# Substitutions in a minibinder against a tick PUB-like domain-containing protein

The binder covered a largely helical surface on which a tryptophan, a tyrosine and several aliphatic side chains lay among charged residues. This surface belonged to the spermatogenesis-associated protein 2 PUB-like domain-containing protein of Ixodidae, the hard ticks. All structures and binding changes described here were computed, and none was measured.

Target sequence: MSTKAMTALLWKAHTGGGESRAAAAECEGGAGSGTRQQAEMWRSAPDMVRSVLSKYQRECLLQEEGSRQEEKRQSLEDAAWRLVCKLPHANKFVCKPVEAVLRRALEDDASFEPLQAATAFAALEEYATNLILQPWRTELLQIKLYSGYYKHTVERYLKNAETVLQLMGYEKREGGVLYLTDAVDTATLGDVALDCLIATAECRFESSSLLLSVPLHRTRRKSSKRMGLAVW

Starting minibinder, 80 residues: MTIEELEKELEELQEEMDELEEEMEEEEKDKDDGGDDDTRKELKEKKEKFAEMLFIFFDALFDFIEAQEDMEEAGEEEEE

In silico complex, binder last:
């Protein structure tokens, strides 16, 4: 099953208004009672955490201008932090290129700089959210990989980051320019945006762990800590 | 809270969020805005409430996950 199909199924189940919609989807596999369908939904709570966070991210993007936008953004980042601290890695990412870029930075890059990598993933998030919010903007049709902004914000700190942009519908052409050649649906763009937010939080978690000289007993549990990367 | 209590809370929150989401969708369909500040304020307030409910639901999901983990740990201790 493709990432798009899985995302659409989870989003449809969450936004379809409950058991009757889920029961219709389950007609492929058989009938279930309403109480049983609810119990099965809550057993998928880790998947729903992603779905709810995705919806919250979108609501924050649609908010009016002003100081509350900053408060909503901080709340979103706090929620992403809780997700990183509490969920196992298997439930954090659905976009393989995002996970791969992060894993390469953590495991294969001796010059890994956690806070700068976090800023790079935040920039990748912004590319995706711009396409969601303003698909008519002609400035979004091209990304110049040779630009000072892209080089200094993204490329310097995240190897192979262009694979994340390719998930958004960009195609690499000669001259170091990506062109938006495919209309990727909003559900897929939402997954990329959320995974980039989660990756930002992972990098900040790594920075936090590296800066603390006092042992943190919770970081010894091998959850999302870098020392436990062998279980990725 | 028990897992059953958390499931009930999650169901109640889901129902409330679904109802609010329907209200917001109905109001956005009526896009003849004409610059009516009262209508714009009301929709804005509903969107803010919806976002707050999403965050509360997010917290409840984590409480549910932690309750499941606590039950699994208790079962593992009994097997020894």
């Amino acid at each position: 099953m493709s990432t798009k199909a899985m995302t659409a199924l989870l989003w449809k189940a969450h936004t379809g208004g409950g058991e009757s919609r889920a029961a219709a989807a389950e007609c492929e596999g058989g009938a279930g009672s309403g109480t049983r369908q609810q119990a099965e939904m809550w057993r998928s709570a880790p998947d729903m955490v992603r779905s709810v966070l995705s919806k919250y991210q979108r609501e924050c993007l649609l908010q009016e201008e002003g100081s509350r936008q900053e408060e909503k953004r901080q709340s979103l980042e706090d929620a992403a932090w809780r997700l990183v601290c509490k969920l196992p890695h298997a439930n954090k990412f659905v976009c393989k290129p995002v996970e791969a870029v992060l894993r390469r930075a953590l495991e294969d890059d001796a010059s890994f700089e956690p806070l700068q990598a976090a800023t790079a993933f935040a920039a990748l998030e912004e590319y995706a959210t711009n396409l969601i919010l303003q698909p008519w903007r002609t400035e979004l049709l091209q990304i110049k990989l040779y630009s000072g902004y892209y080089k200094h914000t993204v490329e310097r700190y995240l190897k192979n980051a262009e694979t994340v942009l390719q998930l958004m519908g960009y195609e690499k052409r000669e001259g170091g320019v990506l062109y938006l050649t495919d209309a990727v649906d909003t559900a897929t763009l939402g997954d990329v945006a959320l995974d980039c937010l989660i990756a930002t939080a992972e990098c900040r978690f790594e920075s936090s762990s590296l800066l603390l000289s006092v042992p943190l007993h919770r970081t010894r549990r091998k959850s999302s800590k870098r020392m436990g990367l062998a279980v990725w | 809270m028990t897992i059953e209590e958390l499931e009930k809370e999650l169901e109640e929150l889901q129902e409330e969020m679904d109802e609010l989401e329907e209200e917001m969708e109905e109001e956005e369909k009526d896009k003849d805005d004409g610059g009516d500040d009262d209508t714009r304020k009301e929709l804005k307030e509903k969107k803010e409430k919806f976002a707050e409910m999403l965050f509360i639901f997010f917290d409840a999901l984590f409480d549910f996950i932690e309750a499941q983990e606590d039950m699994e740990e208790a079962g593992e201790e009994e097997e020894e």

The binder's second helix supplied most of the contacts, while its first helix lay against target Trp42. Each trial was made on the template, the best design up to that point, and compared with it.

## Trial 1: F62D

F62D was expected to reduce affinity greatly. Binder Phe62 had packed against target Val49, Arg82, Leu83, Lys86 and Leu87, whereas the variant could not be placed reliably. Despite the basic residues nearby, aspartate probably could not replace a ring resting on aliphatic side chains and the hydrocarbon stems of arginine and lysine.

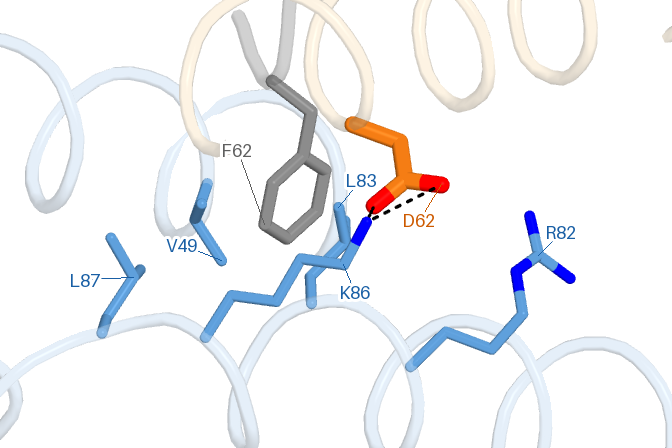
F62D beside target Val49, Arg82, Leu83, Lys86 and Leu87, with the old side chain gray, the new one orange and target residues blue. These views use one predicted model apiece and draw its polar contacts as dashes; the text counts only contacts that most of the models share.

## Trial 2: F62H

With F62H, the modelled interface deteriorated sharply. No dependable binding arrangement emerged. Histidine kept an aromatic ring at binder position 62, but a smaller and more polar one, suggesting that the site around target Val49 and Leu83 needed hydrophobic bulk.

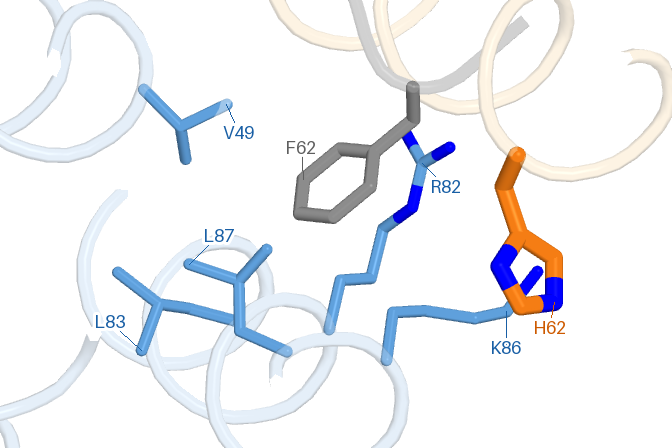
F62H, overlaid on the template's pose, with target Val49, Arg82, Leu83, Lys86 and Leu87.

## Trial 3: E7M

E7M came out far behind in the prediction. Binder Glu7 had rested on target Trp42, and the variant's position was uncertain. Methionine would ordinarily suit a tryptophan neighbour, so the contacts did not explain this result.

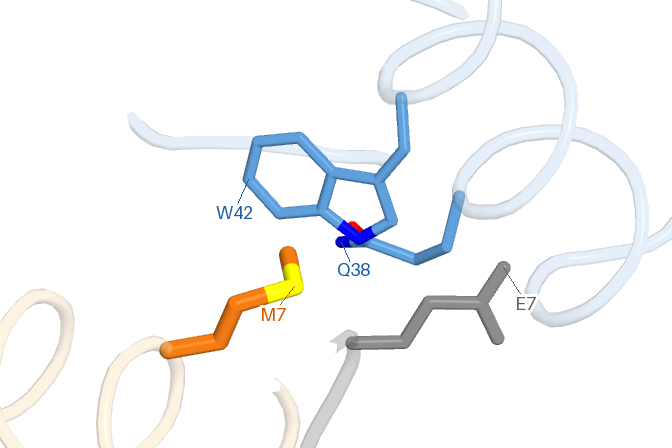
E7M, superposed on the template's pose, near target Gln38 and Trp42.

## Trial 4: F58Y and E66K

Together, F58Y and E66K were predicted to be very harmful. Binder Phe58 had contacted target Val49, Val52, Leu53 and Ala79, and binder Glu66 had formed a salt bridge with target Lys86. The variant had no trustworthy pose. A hydroxyl in a nonpolar site or repulsion between lysines could each have been responsible.

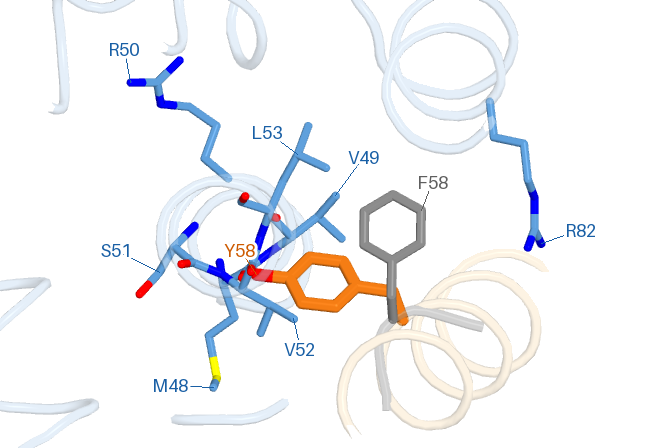
F58Y, laid onto the template's pose, among target Val49, Val52, Leu53 and their neighbours.

## Trial 5: L61S

A large predicted loss of affinity followed L61S. Binder Leu61 had covered target Trp42, Ala45, Met48 and Val49, but the serine variant found no reliable placement. Small, polar serine probably left this hydrophobic patch poorly filled.

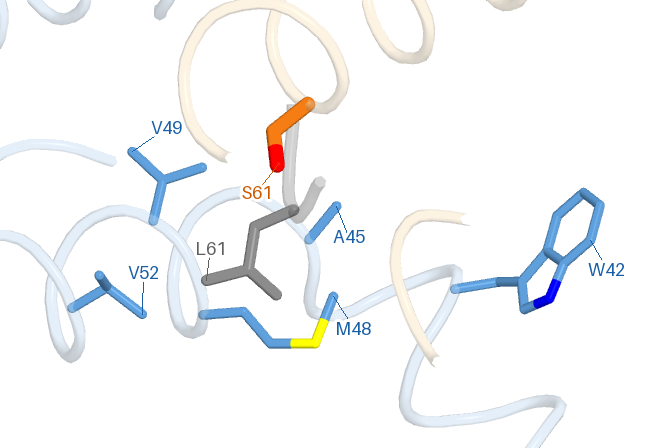
L61S with target Trp42, Ala45, Met48, Val49 and Val52.

## Trial 6: E66W

E66W made the modelled interface deteriorate severely. Tryptophan could not reproduce the salt bridge from binder Glu66 to target Lys86, and the complex became uncertain. Either the lost charge or the added bulk may have mattered.

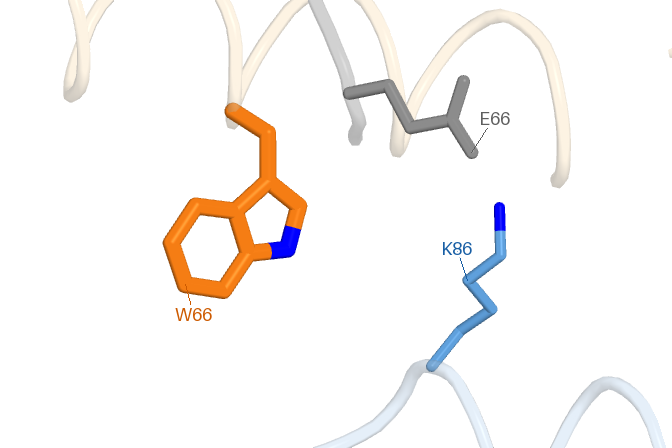
E66W, overlaid on the template's pose, beside target Lys86.

## Trial 7: L54N and F57V

The pair L54N and F57V fell far behind in the prediction. Binder Leu54 had lain against target Val52, Lys55 and Tyr56, and binder Phe57 against target Trp42, Met48 and Val52. No convincing pose remained. Both substitutions removed nonpolar surface, a plausible cause, though their effects could not be separated.

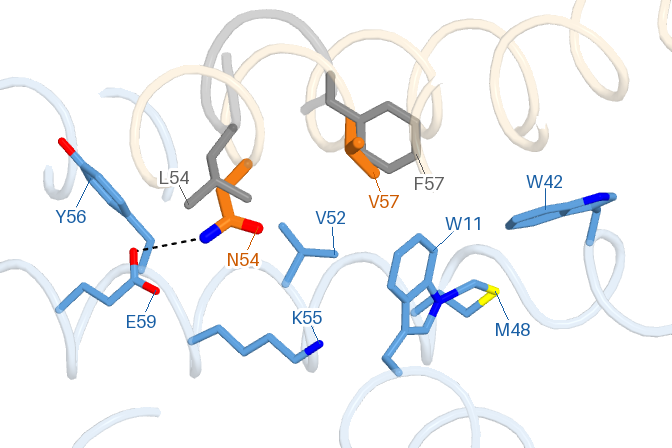
L54N and F57V with target residues including Trp42, Met48, Val52, Lys55 and Tyr56.

## Trial 8: F58L

F58L was expected to enhance affinity, and the variant became the template. Binder Leu58 retained the ring's contacts with target Val49, Val52 and Leu53 but no longer reached Ala79. The binder shifted, bringing its Glu11 onto target Met1 and its Gln14 onto target Leu9. Meanwhile binder Phe57, Leu61 and Phe62 parted from target Trp42, Ala45 and Leu87, respectively. Leucine may have fitted the aliphatic site more comfortably than a rigid ring.

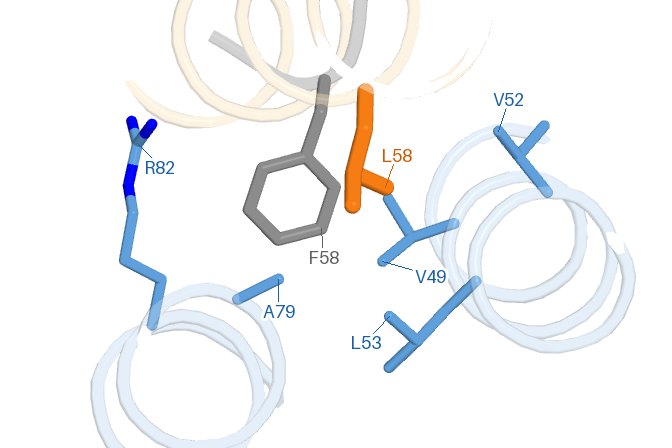
F58L with target Val49, Val52, Leu53, Ala79 and Arg82.

## Trial 9: E15P and L54N

Combining E15P with L54N was predicted to be highly harmful. Binder Glu15 had hydrogen-bonded to the backbone of target Met1, whereas proline made no lasting contact. Binder Asn54 kept target Val52 but lost Lys55 and Tyr56 as the pose moved. Both a proline-distorted helix and poorer packing at position 54 were possible causes.

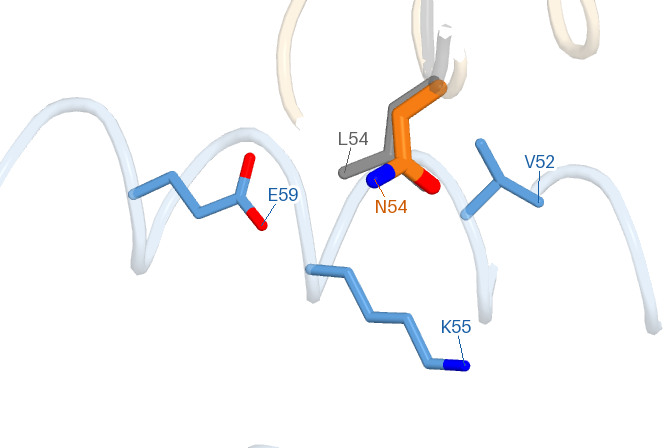
L54N, with the template laid onto the new pose, near target Val52, Lys55 and Glu59.

## Trial 10: E11Y

E11Y was predicted to be harmless but no help, so the template was retained. Binder Glu11 had touched target Met1, Ser2 and Met6 and hydrogen-bonded to the backbone of Thr3. Tyrosine found no stable partner, while a shift paired binder Lys47 with target Glu59. The contacts with the target's N-terminus were either dispensable or offset by this salt bridge.

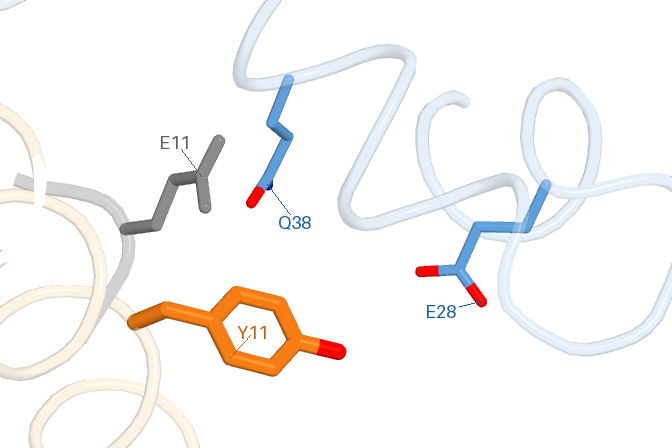
E11Y, with the template superposed on the new pose, near target Glu28 and Gln38.

## Trial 11: M17F

M17F came out behind in the prediction. Binder Met17 had made no persistent contact, whereas phenylalanine packed against target Lys55. The binder moved, its Phe57 regaining target Trp42 while its Glu11 and Gln14 left target Met1 and Leu9. An added contact thus brought no benefit, and the reason was unclear.

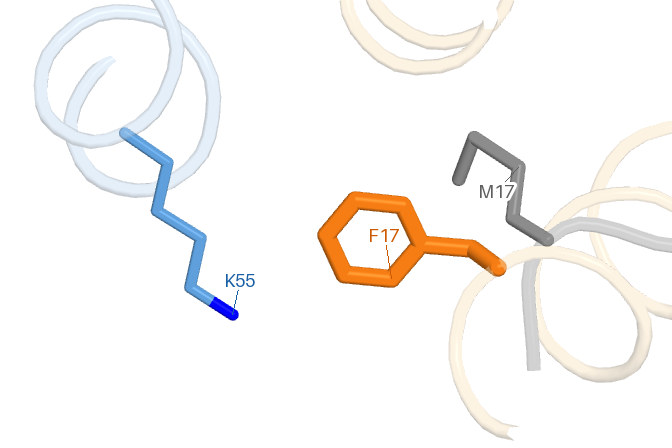
M17F beside target Lys55.

## Trial 12: A51L and I65Y

With A51L and I65Y, the modelled interface deteriorated greatly. Binder Leu51 reached beyond target Tyr56, alanine's partner, to Glu59, Cys60, Gln63 and Lys72. Binder Tyr65 kept isoleucine's contact with target Ala45, added Trp42 and Leu87, and hydrogen-bonded to the Trp42 backbone. However, binder Phe57 lost target Met48, suggesting that the added bulk displaced the helix from its best seat.

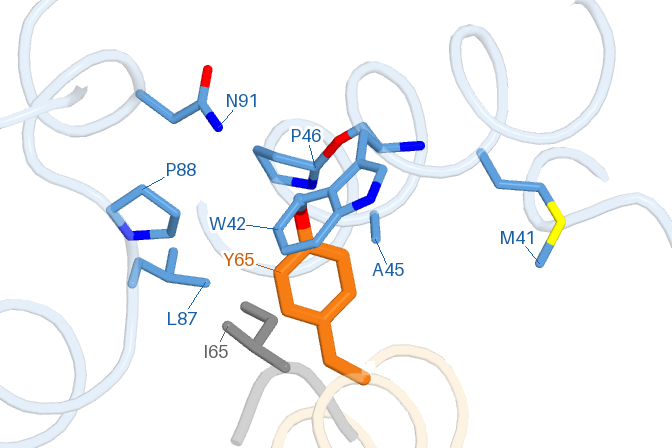
I65Y with target Trp42, Ala45, Pro46, Leu87 and neighbouring residues.

## Trial 13: F55H

F55H left the expected affinity essentially unchanged and was not carried forward. Histidine at binder position 55 lay against target Tyr56, as phenylalanine had. This contact apparently tolerated a more polar side chain than position 62 did.

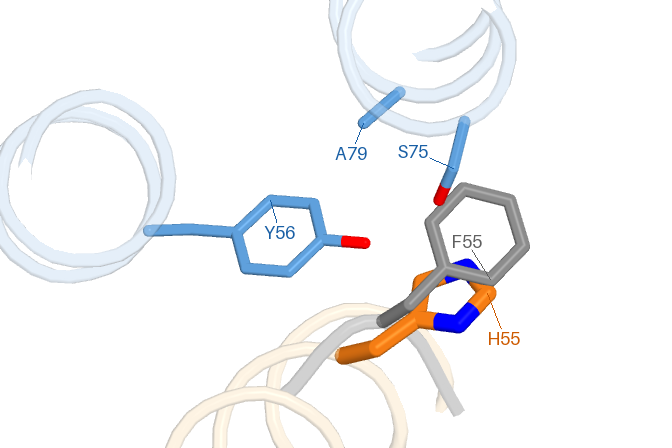
F55H with target Tyr56, Ser75 and Ala79.

## Trial 14: Q14K and A51L

Q14K with A51L was expected to reduce affinity substantially. Binder Gln14 had contacted target Met1 and Leu9, whereas lysine only grazed target Ser51 and Lys55. Binder Leu51 added target Glu59 to its Tyr56 contact, but the pose shifted and binder Leu58 lost target Leu53. A51L had now appeared in two unfavorable pairs, which hinted at crowding without isolating it.

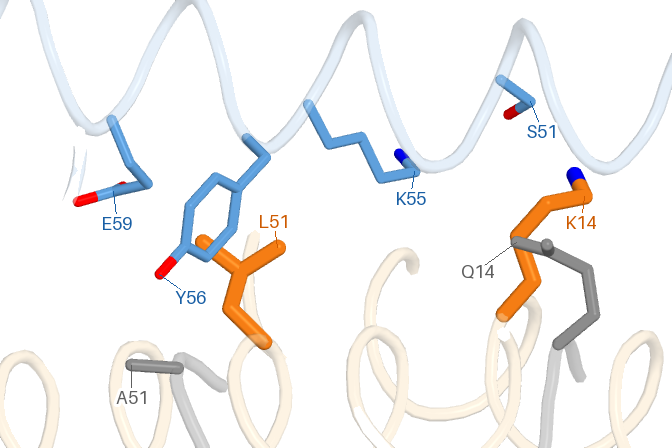
A51L and Q14K, with the template laid onto the new pose, near target Ser51, Lys55, Tyr56 and Glu59.

## Trial 15: F62L

F62L was predicted to be harmful. Binder Leu62 kept target Val49, Arg82 and Lys86 but lost Leu83. In the shifted pose, binder Leu54 left target Val52, and a new salt bridge between binder Glu73 and target Lys222 seemingly failed to compensate. Leucine probably offered the hydrophobicity that aspartate and histidine lacked, but not phenylalanine's reach.

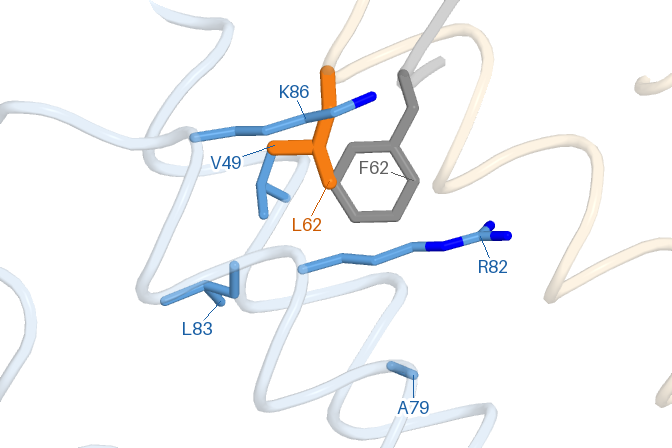
F62L with target Val49, Ala79, Arg82, Leu83 and Lys86.

## Trial 16: L61V

The modelled interface deteriorated steeply with L61V. In this template binder Leu61 had contacted target Met48, Val49 and Val52, of which valine kept only Val49. Taken with L61S, this suggested that the position needed length as well as hydrophobicity. Valine's lower helix propensity may also have contributed.

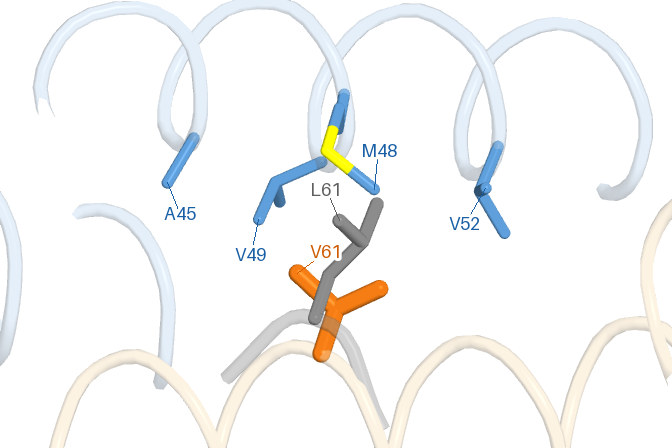
L61V with target Ala45, Met48, Val49 and Val52.

## Trial 17: E15Q

E15Q came out about level in the prediction, and the template stood. Glutamine lost the packing and backbone hydrogen bond that binder Glu15 had made with target Met1, while binder Glu66 came to touch target Lys86. As with E11Y, the N-terminal contact appeared to matter little.

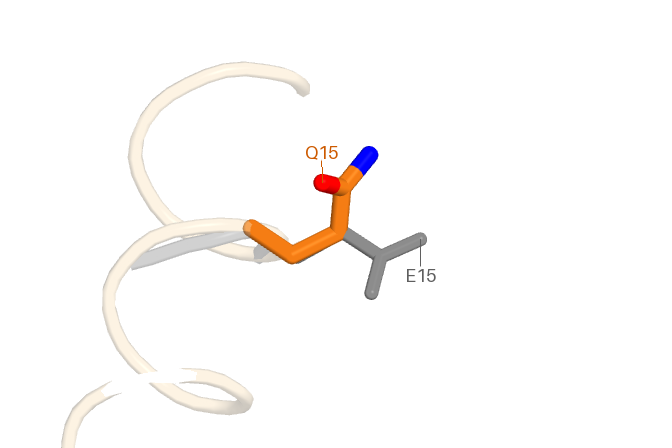
E15Q, with the template overlaid on the new pose and no target residue near enough to draw.

## Trial 18: K47R and F55L

K47R and F55L together were predicted to be helpful, and both were carried forward. Binder Lys47 had made a backbone hydrogen bond with target Gln63, whereas arginine formed a salt bridge with target Glu59. Binder Leu55 preserved the ring's contact with target Tyr56. As the pose adjusted, binder Glu11 moved from target Met1 to Gln38, and binder Gln14 and Leu58 left target Leu9 and Leu53, respectively. The charge pairing may have helped, but neither substitution was tested alone.

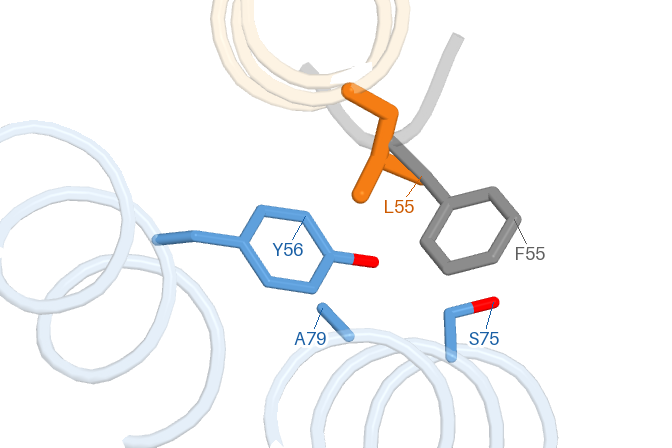
F55L with target Tyr56, Ser75 and Ala79.

## The final design

The best design carried F58L, K47R and F55L. It came out far ahead of the starting binder in the prediction, and its interface was modelled with confidence.

Final sequence: MTIEELEKELEELQEEMDELEEEMEEEEKDKDDGGDDDTRKELKEKREKFAEMLLIFLDALFDFIEAQEDMEEAGEEEEE

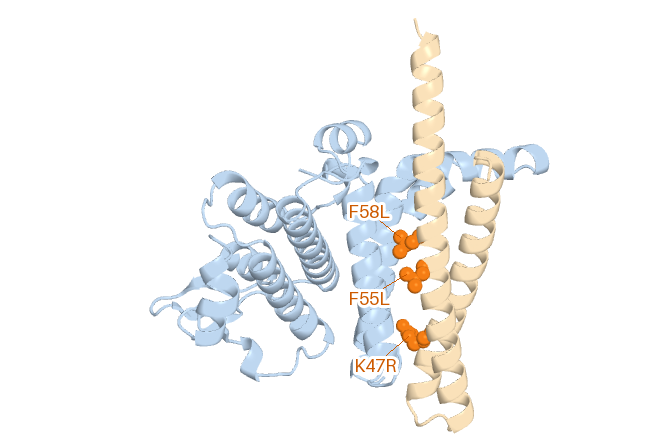
The whole final complex, with the target pale blue, the binder pale orange and the substituted side chains as orange spheres.

## What the predictions favored

The predictions favored a hydrophobic face on the binder's second helix, matched in size to the target. Phenylalanine did best at binder position 62, against target Val49, Arg82, Leu83 and Lys86. Leucine did best at 61, over target Met48 and Val49, and at 58, over target Val49 and Val52. Binder Leu54, Phe57, Phe64 and Ile65 completed this face, though none was varied alone. Position 55, against target Tyr56, was more permissive.

Charged residues bordered this core, with binder Glu21, Arg47, Glu48 and Asp59 pairing with target Lys55, Glu59, Arg68 and Arg82, respectively. The predictions also favored keeping binder Glu7, beside target Trp42, and binder Glu66, although its salt bridge was absent from the final model.

The changes to avoid were smaller or polar side chains at binder positions 61 and 62, phenylalanine at 17 and, less certainly, extra bulk at 51 and 65. Contacts with the target's N-terminus appeared expendable, and additional contacts alone did not ensure higher predicted affinity.